# A nanobody against the helical face of CbpM

A lone phenylalanine is the only aromatic residue in this site on CbpM, a chaperone modulatory protein from Betaproteobacteria. Beyond it come a short acidic loop and a leucine-rich helix.

Target sequence: MSRTPSTVVCEAVELIEGDALSVEQLARLCGVAPQWVLARVRDELLSATWRGGVCTFSATTVWRAQQMAAIERQFDADPALAALVADLSEELQRLRAELAYCRARGL

Starting nanobody: QVQLQESGGGLVQAGGSLRLSCVASGRTSAMSVMVWFRQAPGKERKFVAAIHEERIVYAESVKGRFTISRDNAKNTVHLQMNSLKPEDTAVYYCHSLDLLLREEYWGKGTQVTVSS

Predicted starting complex, target first:
């Protein structure tokens, strides 16, 4: 059974356009049920913007949700563990960017 | 290659305590998360607790009763289990997840049996 190439790049392009996403749209992008998204918002593992009682999501939150969903699938991880791993992955990404900036400046 | 060895399991009466240890040998990185899982007979493996540096998370079912800690000098992770209940009966597994090296490892497990 072969796997399709990664869709992460295509999803990142959609996020750059800046549209607020609904619960259903975020769930589709993560390959999860809408209830999955709402549970992680309730547990404060994902951030949401509330407009008139409707829950919407930013590009930053979409990326984090995709990471958490992937981690939960890959490692059969509890949401709390997936959030910890997502936090560390975000920290690693930030540190790598800082290192690249420092190397470009000769520091 | 990381090798994980659990110890400290056994038979204990409800309300009692046990302390599990997991010794890691081999190369790990600063982005290594150490995790305890448990598996009751006929059930799926379930998360118990995880630690990375000072960051600690627990499954809701064990919060307030179990404490995870790490001794970096001995490359050992501990799980202090207090107020044990029969539903805590399971094989407890140590798990290492290294985000930098993109590797994961499992120990062989240690049996914990809590009698009523």
């Amino acid at each position: 059974m072969s796997r399709t190439p990664s869709t992460v790049v295509c999803e990142a392009v959609e996020l750059i356009e800046g549209d607020a996403l609904s619960v259903e749209q975020l769930a589709r992008l993560c390959g999860v049920a809408p209830q999955w998204v709402l549970a992680r918002v309730r547990d404060e593992l994902l951030s949401a913007t509330w407009r008139g009682g409707v829950c919407t999501f930013s590009a930053t939150t979409v990326w984090r949700a995709q990471q958490m969903a992937a981690i939960e699938r890959q490692f059969d991880a509890d949401p709390a563990l997936a959030a910890l791993v997502a936090d560390l992955s975000e920290e690693l990404q930030r540190l790598r960017a800082e290192l690249a900036y420092c190397r470009a400046r000769g520091l | 290659q990381v090798q994980l060895q659990e110890s400290g399991g056994g038979l204990v009466q409800a309300g009692g305590s046990l302390r599990l240890s997991c010794v890691a040998s081999g190369r790990t990185s600063a982005m290594s998360v150490m995790v305890w899982f448990r598996q009751a007979p006929g059930k799926e493996r379930k998360f118990v607790a995880a630690i990375h540096e000072e960051r600690i998370v627990y499954a809701e079912s064990v919060k307030g009763r179990f404490t995870i800690s790490r001794d970096n000098a001995k490359n050992t992770v501990h799980l202090q289990m207090n107020s044990l209940k029969p539903e805590d009966t399971a094989v407890y597994y140590c798990h290492s997840l290294d985000l930098l090296l993109r590797e994961e490892y499992w120990g062989k497990g240690t049996q914990v049996t809590v009698s009523s």

Numbering is sequential along each chain, not an antibody scheme. All structures here are computed, and every change in binding is a prediction rather than a measurement. Substitutions are always in the nanobody, and each mutant is made from and compared with the reference, the best design so far.

## 1. V33T/L97Y

V33T/L97Y scores far below the starting design, with no reliable pose. In CDR1, Val33 grazes target Leu81, Leu84 and Leu88, while Leu97 in CDR3 rests on target Phe75 and Val85. Both substitutions bring hydroxyls to a greasy surface, and tyrosine adds bulk; either could be responsible.

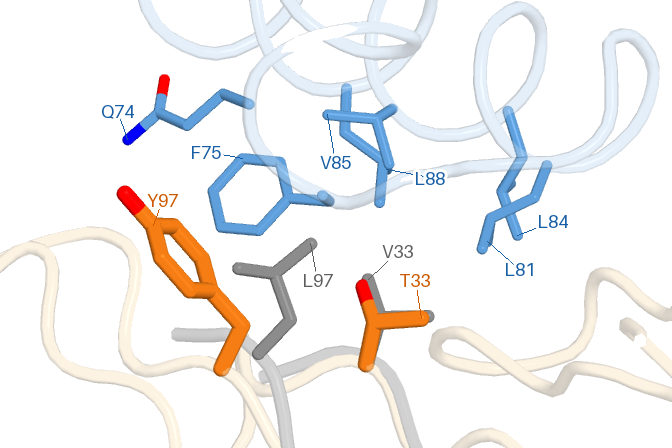
L97Y and V33T laid onto the earlier pose near target Phe75, Val85 and Leu88, with old side chains gray, new ones orange and target residues blue. In every panel, a dashed line is a polar contact in that particular model; the discussion ignores those that don't recur across predictions.

## 2. V57I/L97K

This pair is predicted to be strongly deleterious and cannot be placed with confidence. Isoleucine enlarges CDR2's Val57, which lies against target Ala80. Lysine seems the likelier problem, since it would put a charge beside target Phe75 and Val85.

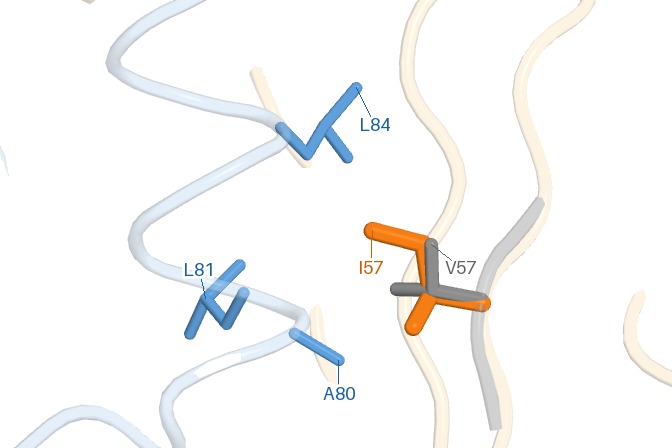
V57I on the earlier pose, with target Ala80, Leu81 and Leu84.

## 3. Y58F/E104Q

Y58F/E104Q scores above the reference and replaces it. Phe58 in CDR2 brushes target Asp78 and Ala80, where tyrosine made no steady contact. Gln104 in CDR3 touches target Phe75 more lightly than glutamate did, but the nanobody's Phe37 and His95 now pack on that ring, and its Lys46 forms a salt bridge with target Asp76. Shedding a negative charge may ease the approach to the acidic loop, though the substitutions are not separated.

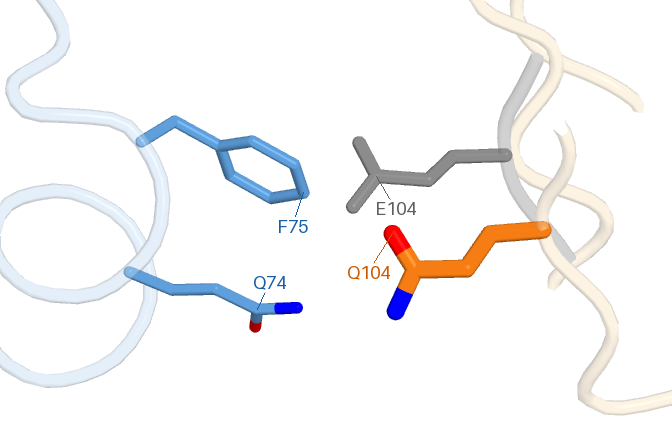
E104Q beside target Gln74 and Phe75.

## 4. L97V/L100M

The prediction for L97V/L100M is strongly deleterious, with no dependable pose. Valine may be too short to preserve Leu97's contact with target Val85. Methionine replaces CDR3's Leu100, which only skims target Leu92 and Arg96.

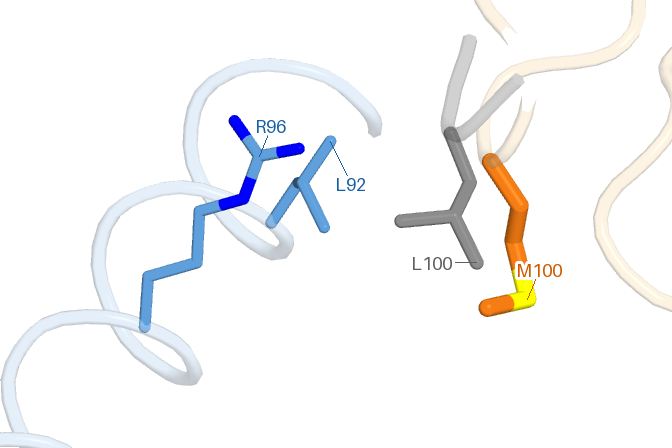
L100M on the earlier pose, near target Leu92 and Arg96.

## 5. M31L/A50Y

M31L/A50Y scores well below the reference, and its placement is uncertain. Met31 in CDR1 lies on target Leu88 and Leu92, and leucine keeps that hydrophobic character. Ala50 in CDR2 sits just off target Leu81 and Leu84, where a tyrosine ring may not fit.

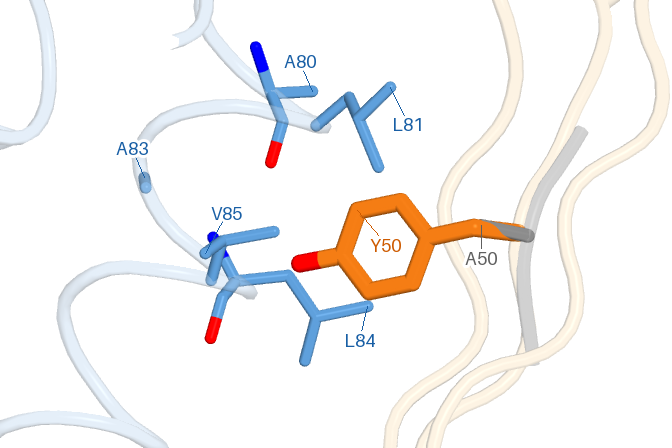
A50Y on the earlier pose, facing target Leu81 and Leu84.

## 6. A59S/L99V

These substitutions are predicted to be neutral and are not kept. Ser59 in CDR2 grazes target Asp78 as alanine did. In CDR3, Val99 retains target Leu88 and trades Val85 for Ser89, while neighbouring Leu100 settles on target Leu92. A smaller aliphatic side chain appears tolerable here.

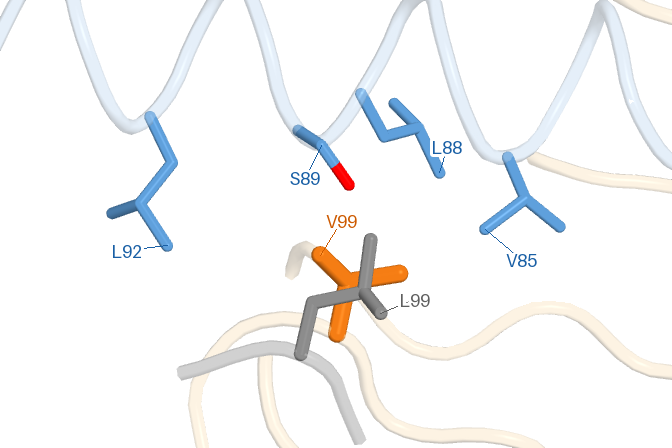
L99V among target Val85, Leu88, Ser89 and Leu92.

## 7. L99S/Q104W

L99S/Q104W scores far lower than the reference and yields no convincing pose. Serine offers little to cover target Val85 and Leu88, which Leu99 contacts. Tryptophan could also crowd target Gln74 and Phe75, which Gln104 only brushes.

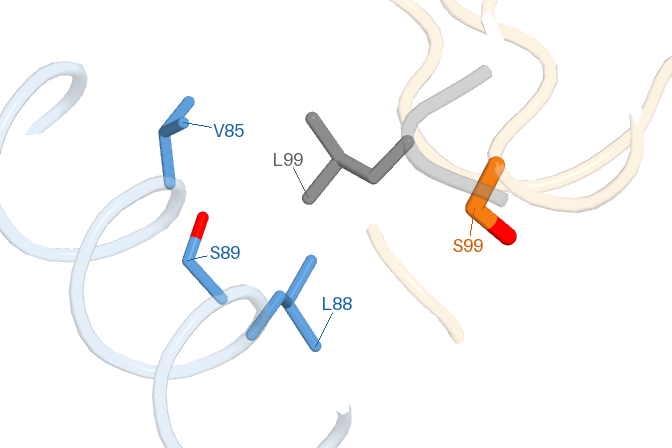
L99S on the earlier pose, with target Val85, Leu88 and Ser89.

## 8. M31W

M31W is predicted to be beneficial and becomes the reference. Methionine contacts target Leu88 and Leu92; tryptophan gives up Leu88 but spans Glu91, Leu92 and Leu95. The nanobody's Leu100 also packs on target Leu92. This single substitution earns the credit, probably because the broad indole covers more of the helix's hydrophobic stripe.

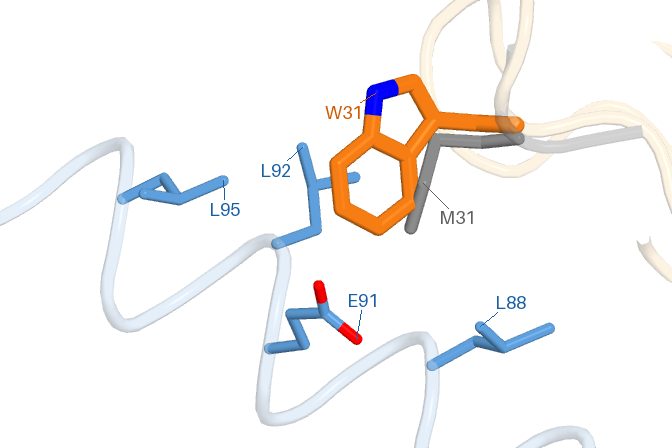
M31W against target Leu88, Glu91, Leu92 and Leu95.

## 9. L99E/L100G

A strongly deleterious effect is predicted for L99E/L100G, which has no trustworthy pose. Glutamate would press a charge against target Val85 and Leu88. Glycine removes the side chain that covers target Leu92, and its flexibility might loosen the backbone hydrogen bond to target Arg96.

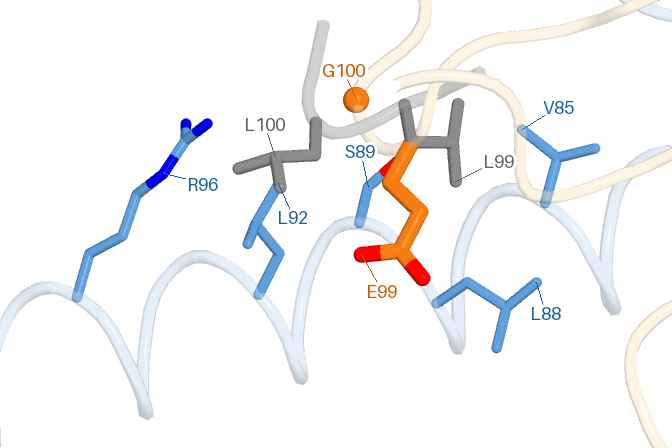
L99E and L100G near target Val85, Leu88, Leu92 and Arg96.

## 10. W31R/L99F

This mutant scores far below the reference. Arg31 finds no steady partner in place of tryptophan's three, despite the nearby target Glu91. Phe99 keeps leucine's contacts with target Val85 and Leu88. Framework Phe37 and Phe47 also lose target Phe75 and Ala77, respectively. Losing the indole is the clearest local explanation, although Phe99 may contribute.

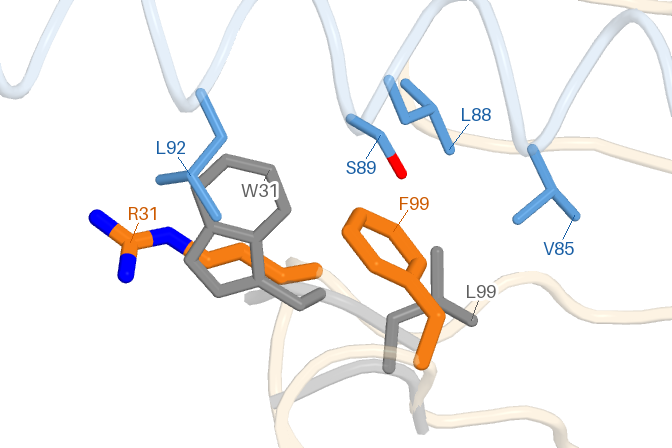
L99F and W31R with target Val85, Leu88 and Leu92, the old binder laid onto the new pose.

## 11. H52V/L100Y

H52V/L100Y is predicted to be highly deleterious. Val52 in CDR2 keeps histidine's contact with target Leu88 and adds Leu84. Tyr100, however, only skims target Leu92 and Arg96, losing leucine's packing and backbone hydrogen bond, and framework Phe47 leaves target Ala77. The ring may fit poorly enough to outweigh any gain from valine.

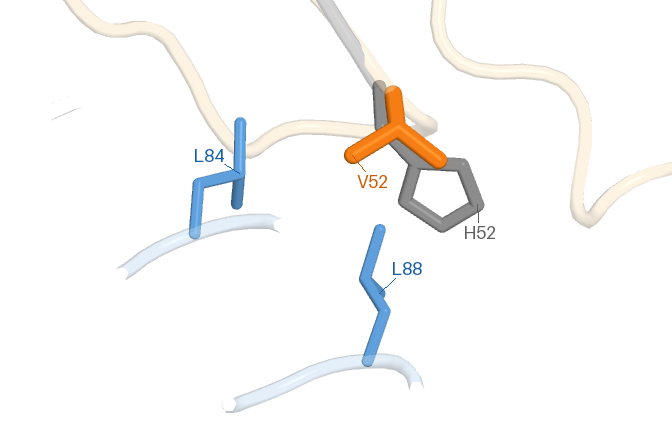
H52V beside target Leu84 and Leu88.

## 12. R55N/H95L

With R55N/H95L the design scores far below the reference, and no pose is secure. Arg55 in CDR2 lies along target Leu84 and forms a salt bridge with Glu91; short, neutral asparagine cannot replace that pairing. Leucine takes the place of CDR3's His95, by now only lightly touching target Phe75.

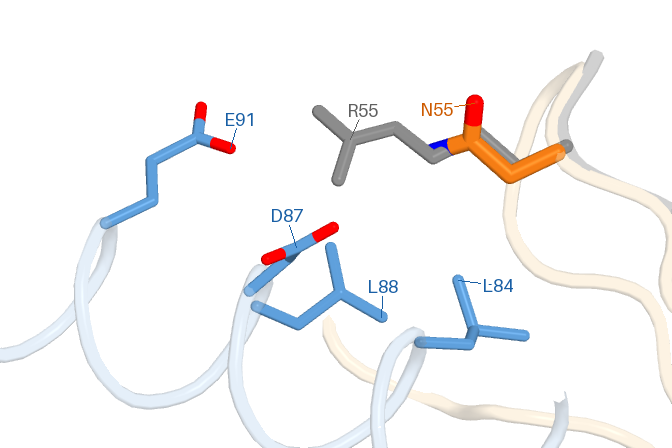
R55N on the earlier pose, near target Leu84, Asp87 and Glu91.

## 13. H95L/R102N

H95L/R102N scores above the reference and is carried forward. Leu95 packs on target Phe75, firming up histidine's glancing contact. In CDR3, Arg102 sits near the like-charged target Arg96, whereas Asn102 rests on target Thr7 and hydrogen-bonds to the backbone of Val8 and Val9. Both changes plausibly help. Because H95L appears here too, the previous mutant's drop probably comes from R55N.

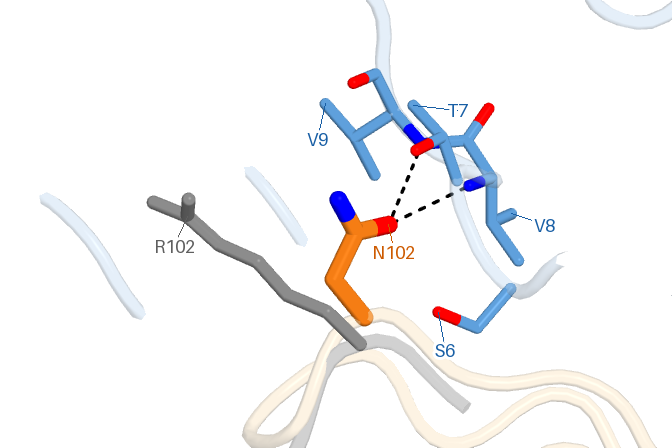
R102N with target Thr7, Val8 and Val9, the old binder laid onto the new pose.

## 14. V33I

V33I scores level with the reference and is not retained. Isoleucine packs on target Leu84, Val85 and Leu88, where valine only grazes the two leucines. The contacts do not explain why this fuller packing brings no predicted gain.

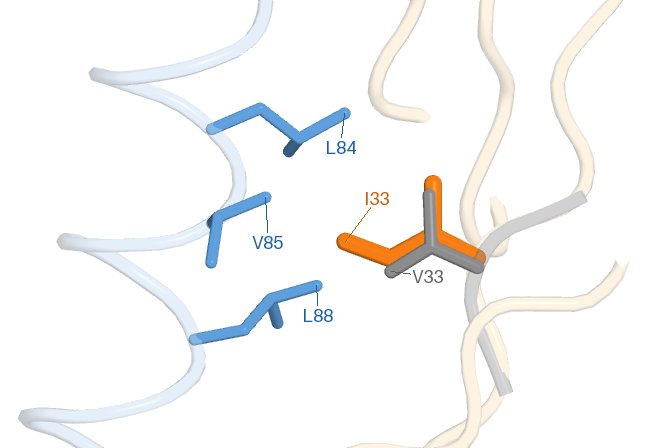
V33I against target Leu84, Val85 and Leu88.

## 15. L95E/Y105R

L95E/Y105R is predicted to be severely deleterious. Glu95 largely withdraws from target Phe75, and CDR3 position 105 makes no steady contact as either tyrosine or arginine. Framework Lys46, Phe47 and Trp106 lose target Asp76, Ala77 and Phe75, respectively. A carboxylate beside the ring, close to an acidic loop, may unsettle this whole end of the interface.

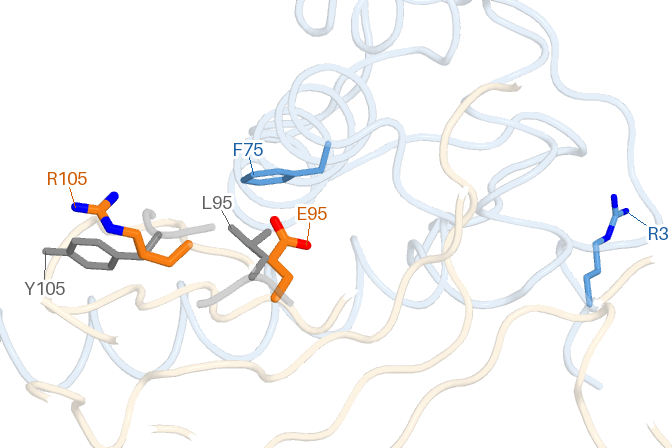
L95E and Y105R with target Arg3 and Phe75.

## 16. W31V/N102Y

W31V/N102Y scores far beneath the reference. Val31 just reaches target Leu92, abandoning the rest of tryptophan's footprint. Tyr102 loses the hydrogen bonds to target Val8 and Val9 and merely brushes Arg96, while the nanobody's Leu99 slips off target Val85. Either substitution could account for the drop.

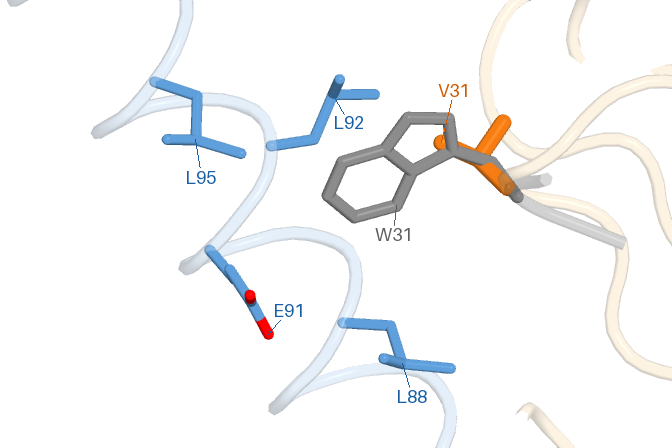
W31V near target Leu88, Glu91, Leu92 and Leu95.

## What the predictions favor

The best design is mutant 13, carrying M31W/Y58F/H95L/R102N/E104Q. It scores far above the start, with a confidently modelled interface.

Final nanobody: QVQLQESGGGLVQAGGSLRLSCVASGRTSAWSVMVWFRQAPGKERKFVAAIHEERIVFAESVKGRFTISRDNAKNTVHLQMNSLKPEDTAVYYCLSLDLLLNEQYWGKGTQVTVSS

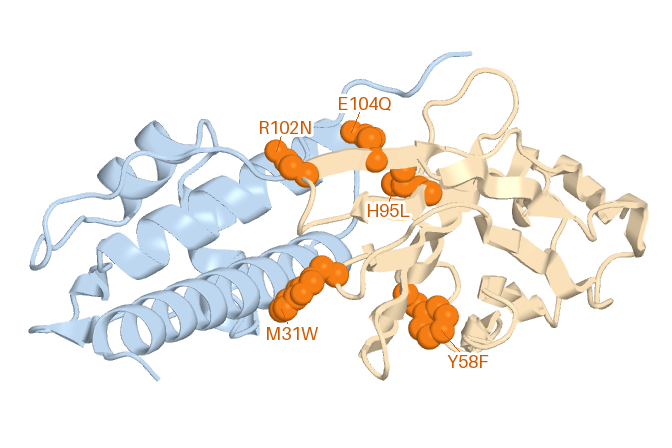
The final complex, with the target pale blue, the binder pale orange and side chains that differ from the start as orange spheres.

The predictions favor hydrophobic cover over two parts of CbpM. Target Phe75 is surrounded by the nanobody's Phe37, Leu95, Leu97 and Trp106. The target helix takes Val35 and Phe47 at Leu81, aliphatic side chains at nanobody positions 99 and 100 over Val85, Leu88 and Leu92, and a broad aromatic at position 31 reaching Leu95.

Polar groups are favored where they have specific partners: Lys46 with target Asp76, Arg55 with target Glu91, and a small neutral amide at 102 with the backbone of target Val8 and Val9.

The evidence on what to avoid comes from paired substitutions and is less certain. It argues against charges at nanobody positions 31, 95, 97 and 99, against shortening Trp31, Arg55 or Leu97, and against tyrosine at 50, 97, 100 or 102.